# Reviewing minibinder variants against Bradyrhizobium ribonuclease HII

A tryptophan set in a proline-rich loop is the most distinctive residue of this site on Bradyrhizobium ribonuclease HII, an enzyme that cleaves RNA in RNA–DNA hybrids. The structures here were computed, and every effect on binding was judged from a modelled interface, not measured.

Target sequence: MTRYSLDELRQRYVVEGRPLEASVEEILRADSRGGARAILVAIEKRRFENRSEGQRLRRMLRYETLLWDQGQDAVAGIDEAGMSPLAGPVSAAAVILKPGTRIIGIDDSKKLDANSREALAIEIKEKAASWSVAFVEVEEIDTINIYWAGILAMRRAVEGLGFTPQHLLIDAKRLKDIAIPQQPIIKGDTKSASIAAASILAKVSRDALMRTLDMRYPGYGFADHKGYPVRAHYAALTRLGACAAHRRSFGPVREVLGLPPLPPWPLASERVDALSGPEA

Starting minibinder, 93 residues: MSLSLTKEEIKESVEKIKELKEKVKKEKSEDTEMILVYLDKVIDLIESRNYYRAGFIYGVYEELKDIGNKDALKFLEEFSKKMNKRYKREYEK

The two are predicted to dock like this:
Amino acid sequence: MTRYSLDELRQRYVVEGRPLEASVEEILRADSRGGARAILVAIEKRRFENRSEGQRLRRMLRYETLLWDQGQDAVAGIDEAGMSPLAGPVSAAAVILKPGTRIIGIDDSKKLDANSREALAIEIKEKAASWSVAFVEVEEIDTINIYWAGILAMRRAVEGLGFTPQHLLIDAKRLKDIAIPQQPIIKGDTKSASIAAASILAKVSRDALMRTLDMRYPGYGFADHKGYPVRAHYAALTRLGACAAHRRSFGPVREVLGLPPLPPWPLASERVDALSGPEA
Amino acid sequence: MSLSLTKEEIKESVEKIKELKEKVKKEKSEDTEMILVYLDKVIDLIESRNYYRAGFIYGVYEELKDIGNKDALKFLEEFSKKMNKRYKREYEK
């Protein structure tokens, strides 16, 4: 009759998380001690959670799987970050996953804590067939407006892949004047693993740049709020005025600078001159 | 600065958008969900008095232009003309 220390089994299979061998599982199932039951409950819970994650990931790959099954392997997920901040660039990312790639825990970047996003960004860059991150700087945002800046960032991210994708999956937007087949997906960063991957790369890259801007322009809190229009940022704007990283086309920044608001928006024939303000 | 819509003007504009949303729901196209999302963004910008934030309402107009919803575009063009007229009165000749 084989006896195992329950403390040793718990350490090995619960604390250390080693896969439970069939022979040891059979022994634990035959054991009537309460500690053996507790080990099996913990392992069965872990197994259930792993199966649930596998099902979630399969659902998040449904758009990619349809395209892969049609022979389109180069499917790029695209997302942007930093549309609403008062300071810093807009970022965008493009990510092509190899068919069958699975990234455990991948999700909408906004649902992840900072450490999880950074760890996932590393894994995405390792496992992707290709990826690219691009920026549109504050001066460009002020020249072409935030809408076109977001479009431009995403176009630059696609161009940065170094070859033409066969299909684009984009979070709730269409790129203009591009021949690549594209599919906008509402809440795409929760529905497509490729878009979720792009959302993570765009967010992580922008957050890192904002920490760099915090060192260059101290006192605004850029490392914490990433340029977003929060109470601490407005207080800093009142105290310090605007710096070169601030988007001069944005209302709160214009107010601090003593500038009138920009026109609400031009019709298509008027849009560029109204927002750019360059002297002729 | 008197560029702000009054409470009554905000209420009127939001009610027009809500009527438009109901019409869009009844028409039921493959673009219905996206149109409704964009119309909700317009409501939010109007109610928060953020219609002067550069590019945000303009972005909604550009997306709706691609979709081709005539009623939504007509509303946004009329709203734009009204707001641009107020802007010109306050800040231009």

At the start, the binder's helix 4 followed the target loop from P260 to that tryptophan, W265. Helix 3 reached the target's W265, I146, Y147, W148 and K176, while helix 2 met its A172 and I186. All changes below were made in the binder.

## E to S at position 33 and E to K at position 62

Carrying these changes, the mutant was predicted to bind about as well as the starting design. The shorter S33 only grazed the target's I186, where E33 had rested. K62 lay against the target's Y147 and W148 just as E62 had, suggesting that those rings accepted a long side chain of either charge. Neither change was kept.

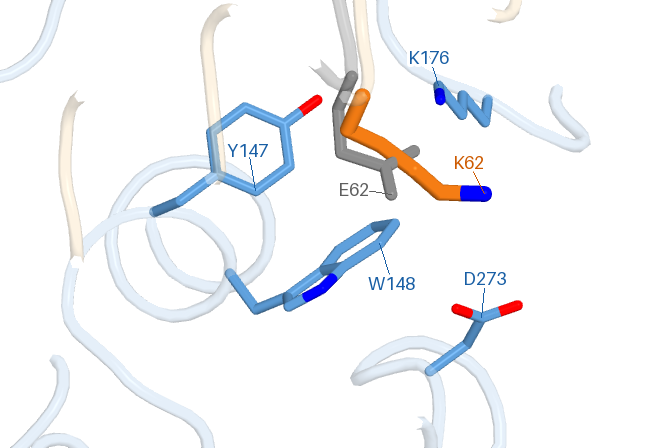
E to K at position 62, with the old side chain gray, the new one orange, and target residues including Y147, W148 and K176 blue. Here and below, any dashes link polar atoms that lie close in one sampled model; the description keeps to bonds found in a majority of the models.

## A to Y at position 54 and E to R at position 62

This pair was predicted to benefit binding relative to the starting design. A54 had touched only the target's S249, whereas the much larger Y54 also reached N145 and L262. R62 retained the contacts with the target's Y147 and W148. The tyrosine's extra surface was a plausible cause, but neither change was tested alone. Both were carried forward.

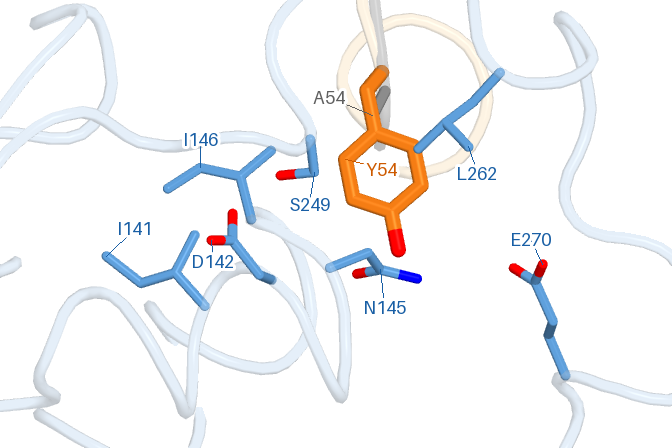
A to Y at position 54, among target residues including N145, S249 and L262.

## Y to F at position 61 and R to A at position 62

In this mutant, modelled recognition of the target roughly equalled that of the best design so far. Position 61 lost contact with the target's W265, and position 62 with Y147 and W148. The binder shifted, and new contacts, including a salt bridge from its D31 to the target's R174, may have compensated. Y61 and R62 stayed.

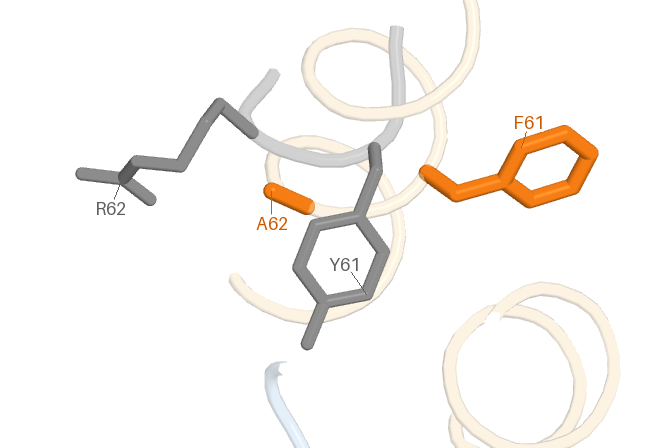
Y to F at position 61 and R to A at position 62, with the old binder overlaid on the new pose and no target residue near enough to draw.

## L to F at position 3 and F to Q at position 56

With these changes, binding was expected to hold. F3 gave up the contact L3 had made with the target's P261, and polar Q56 left the hydrophobic patch of M83, I146 and F250. The binder's Y51 meanwhile engaged the target's P261, L262 and P264, perhaps offsetting the losses. The pair was not retained.

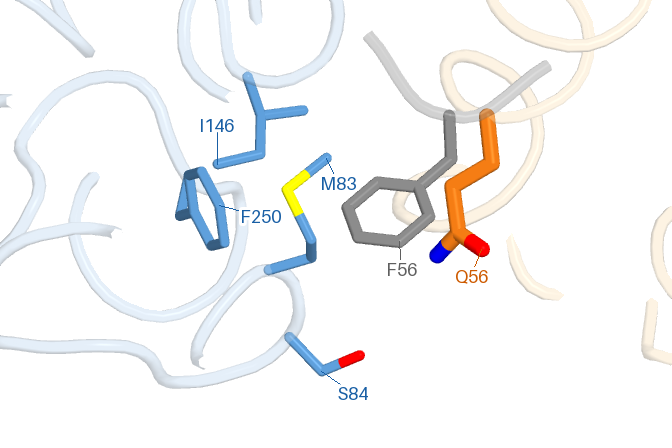
F to Q at position 56, with the target's M83, S84, I146 and F250.

## E to Y at position 33

Carrying tyrosine here, the binder was predicted to be far weaker than the best design so far. E33 had leaned on the target's I186, but the mutant could not be placed reliably on the target. Since small serine had been tolerated, the bulky ring may have been the difficulty. E33 stayed.

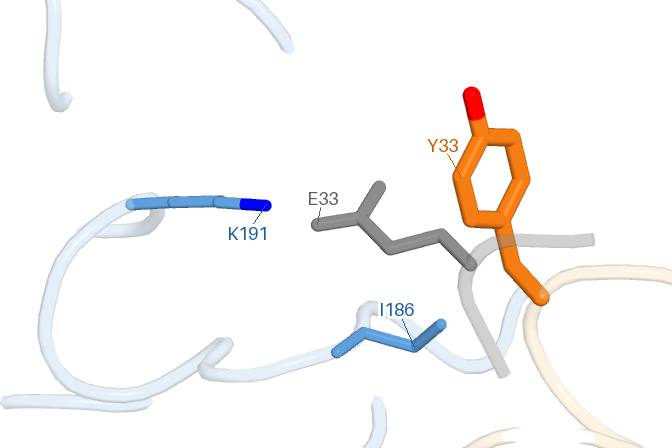
E to Y at position 33, with the target's I186 and K191.

## S to N at position 80

Relative to the best design so far, this change was predicted to help binding. N80 sat against the target's W265, as serine had, and the nearby binder residue N84 gained contact with the target's L267. A somewhat longer, still polar side chain may have fitted this loop more closely. N80 was carried forward.

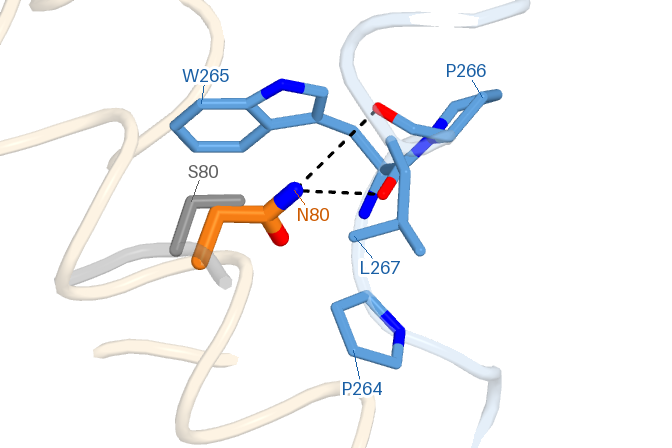
S to N at position 80, with the target's P264, W265, P266 and L267.

## K to Q at position 65

In this mutant, computed recognition was far poorer than in the best design so far. Neither lysine nor glutamine touched the target consistently. Elsewhere, the binder's M34, V37 and R53 lost contacts with the target's A172, I186 and S84, while others formed around W265 and L267. The change removed a positive charge, but the contacts did not explain so large a drop. K65 stayed.

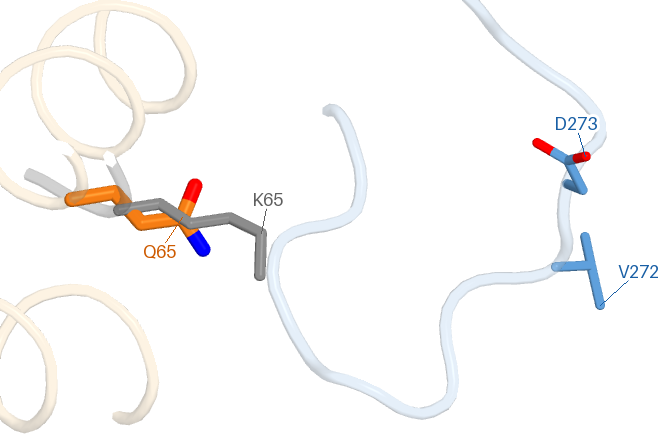
K to Q at position 65, with the target's V272 and D273.

## M to D at position 34 and Y to N at position 52

For this pair, binding was expected to fall sharply. M34 had nestled against the target's A172 and I186, while Y52 had no consistent partner at this stage. The mutant had no dependable bound arrangement. A short, charged aspartate would plausibly suit that nonpolar surface poorly, although the two effects could not be separated. Both changes were dropped.

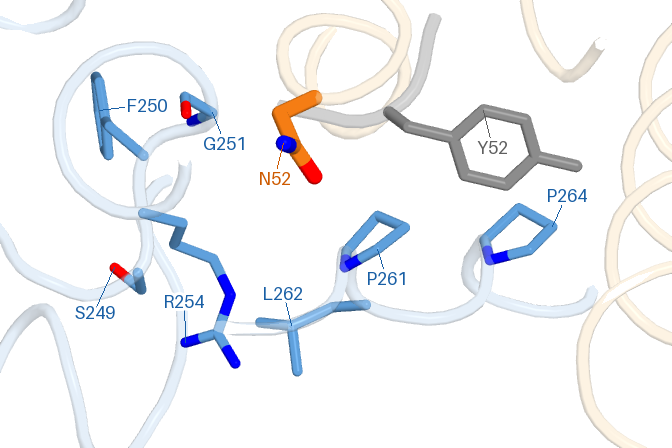
Y to N at position 52, among target residues including F250, P261, L262 and P264.

## M to Y at position 1 and F to L at position 56

Carrying these changes, the binder was predicted to be little different from the best design so far. Position 1 had no lasting contact either way, and L56 lost the phenylalanine's contact with the target's I186. The binder moved, shedding some contacts while its Y51 and Y52 gained hydrogen bonds to the target's L262 backbone and E255. F56 again seemed replaceable, but neither change was kept.

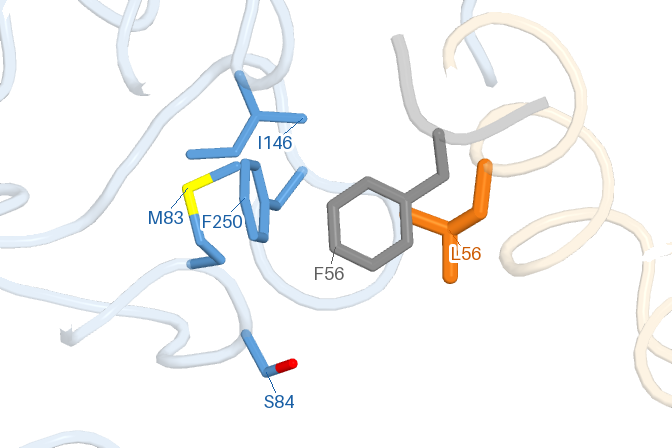
F to L at position 56, with the target's M83, S84, I146 and F250.

## Y to E at position 61

This change was predicted to be highly detrimental relative to the best design so far. Y61 had lain against the target's W265, and with glutamate the binder's placement became uncertain. Phenylalanine had been tolerated in a paired mutant even without that contact, so the likely problem was exchanging an aromatic ring for a charge. Y61 stayed.

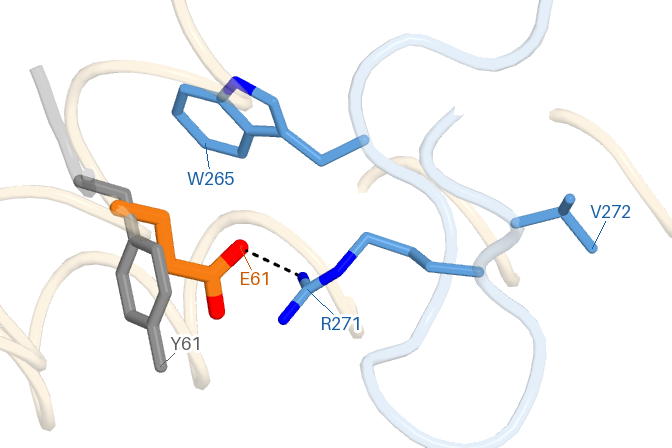
Y to E at position 61, with the target's W265, R271 and V272.

## N to L at position 80

In the leucine mutant, modelled recognition was much poorer than in the best design so far. L80 met the target's L267 instead of W265, and the binder shifted, losing contacts from M34, R53 and Y54 to the target's A172, S84 and N145. Both serine and asparagine fared better, suggesting that this position favored a compact side chain able to hydrogen-bond. N80 stayed.

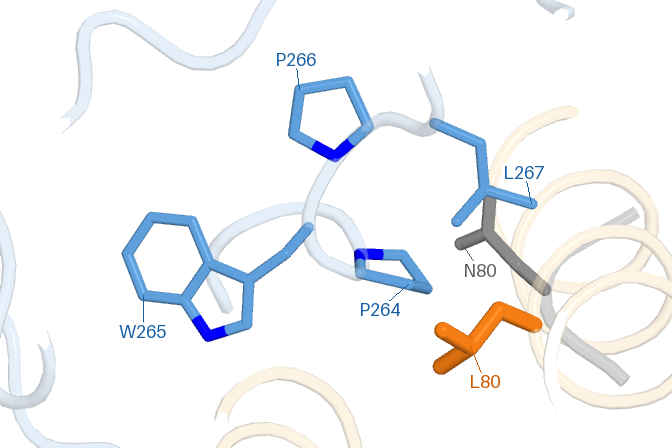
N to L at position 80, with the target's P264, W265, P266 and L267.

## E to H at position 33

With histidine here, binding was expected to fall below that of the best design so far. H33 still touched the target's I186, but the binder's L3, M34 and R53 lost contacts with P261, A172 and S84 on the target. Alongside the serine and tyrosine results, this suggested that rings fitted poorly here. E33 was retained.

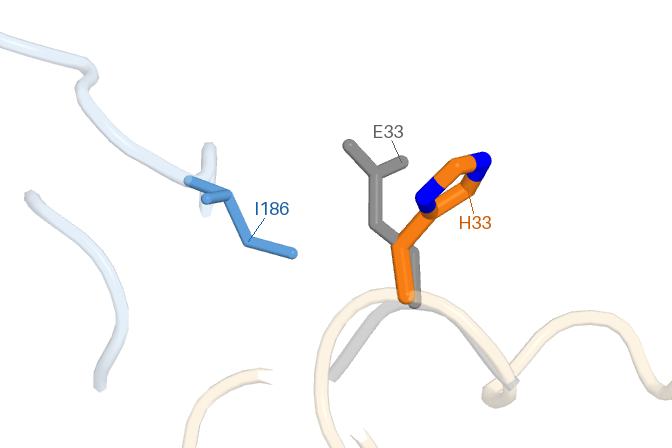
E to H at position 33, with the target's I186.

## K to N at position 81

Carrying N81, the mutant was predicted to bind much like the best design so far. K81 had no stable partner, and asparagine merely brushed the target's L267. Gains and losses elsewhere may have balanced: the binder's R53, for example, met the target's P252 but lost its hydrogen bond to S84. K81 stayed.

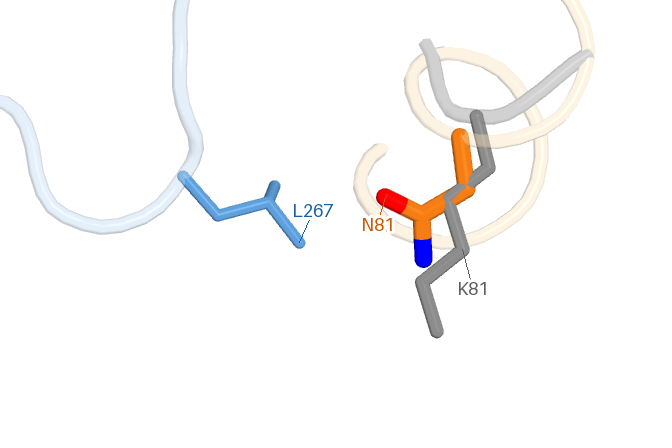
K to N at position 81, with the target's L267.

## I to L at position 57

This change was computed to be beneficial relative to the best design so far. Both isomers contacted the target's W265, but with leucine the binder settled differently. Its Y52 reached W265, and its R53 traded a hydrogen bond to the target's S84 for a backbone-to-backbone bond with G251 and contact with P252. The binder's L3 and Y54 let go of P261 and N145. Moving the side-chain branch away from the backbone may have eased the fit around the tryptophan. L57 was carried forward.

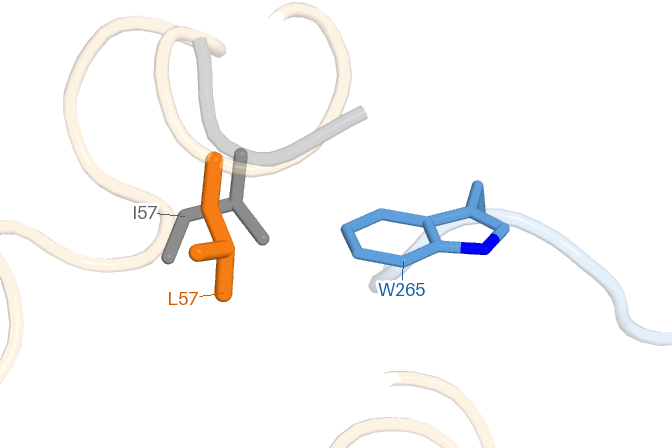
I to L at position 57, with the target's W265.

## M to D at position 34 and G to Q at position 55

In this mutant, predicted recognition was poorer than in the best design so far. D34 kept the methionine's contact with the target's I186 but lost P184. Q55 only skimmed the target's I146 and F250, adding little over glycine. The binder shifted, and its Y52 left the target's P264 and W265. Losing hydrophobic surface at position 34 was again a plausible but unisolated cause. Neither change was kept.

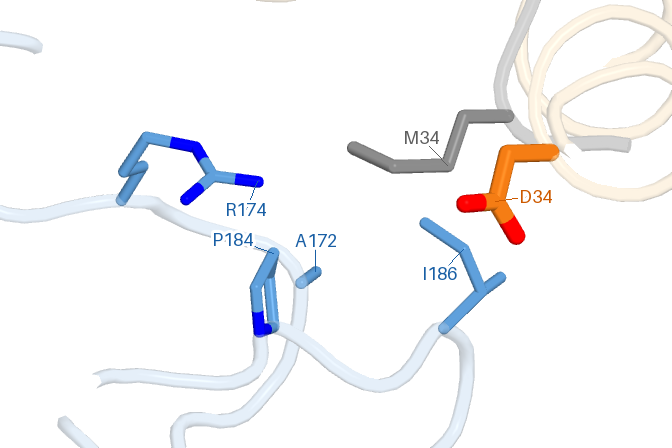
M to D at position 34, with the target's A172, R174, P184 and I186.

## Y to F at position 87

For this change, binding was expected to fall far below that of the best design so far. Y87 had hydrogen-bonded to the backbone of the target's P261 and lain along P261 through P264. Lacking the hydroxyl, F87 touched only P261 and P263, and the binder moved. That bond probably held the ring in register with the loop. Y87 stayed.

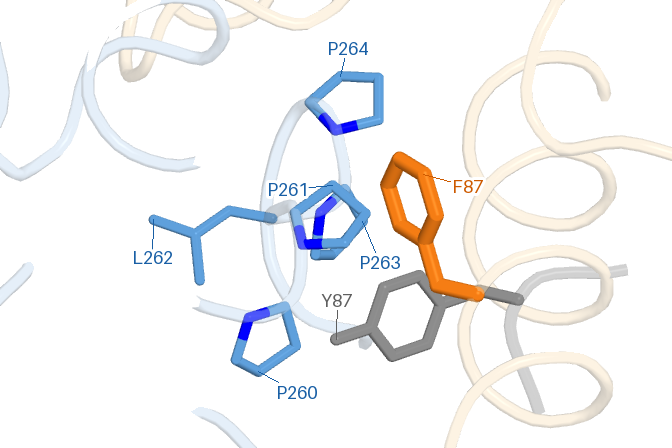
Y to F at position 87, with the target's loop from P260 to P264.

## The resulting design

The best design overall combined A to Y at position 54, I to L at position 57, E to R at position 62 and S to N at position 80. It was predicted to bind far better than the start, and its interface was modelled with confidence.

Final sequence: MSLSLTKEEIKESVEKIKELKEKVKKEKSEDTEMILVYLDKVIDLIESRNYYRYGFLYGVYRELKDIGNKDALKFLEEFNKKMNKRYKREYEK

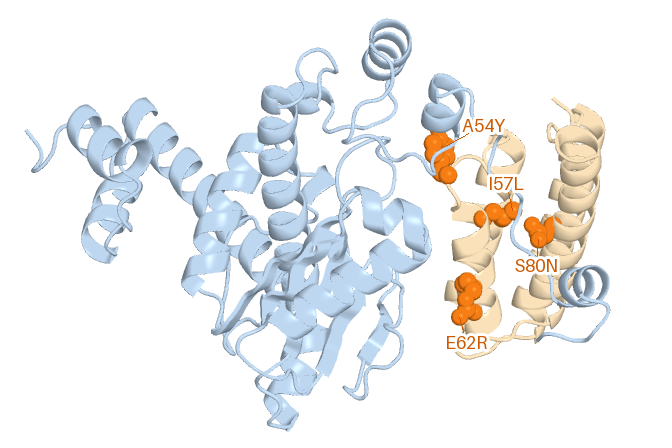
The whole final complex, with the target pale blue, the binder pale orange and side chains that differ from the start as orange spheres.

## What the predictions favored

The predictions favored a close fit around the target's W265 and its proline-rich loop. On the binder, that meant leucine at 57, an aromatic ring at 61, polar asparagine at 80 and tyrosine, with its hydroxyl, at 87. Y54 and R62 were favored as a pair, with Y54 ending against the target's Y234, F250 and P252, and R62 against Y147 and W148. Near the target's I186, the better designs had methionine at 34 and a ring-free side chain at 33. The binder's E63 and D66 formed salt bridges with the target's K176, but were never varied.

Binder positions 56, 62 and 81 tolerated substitution, although the first two were changed only in paired mutants. The predictions argued against tyrosine or histidine at 33, glutamate at 61, leucine at 80, phenylalanine at 87 and, less certainly, aspartate at 34. They also strongly favored lysine over glutamine at 65, even though neither made lasting contact with the target.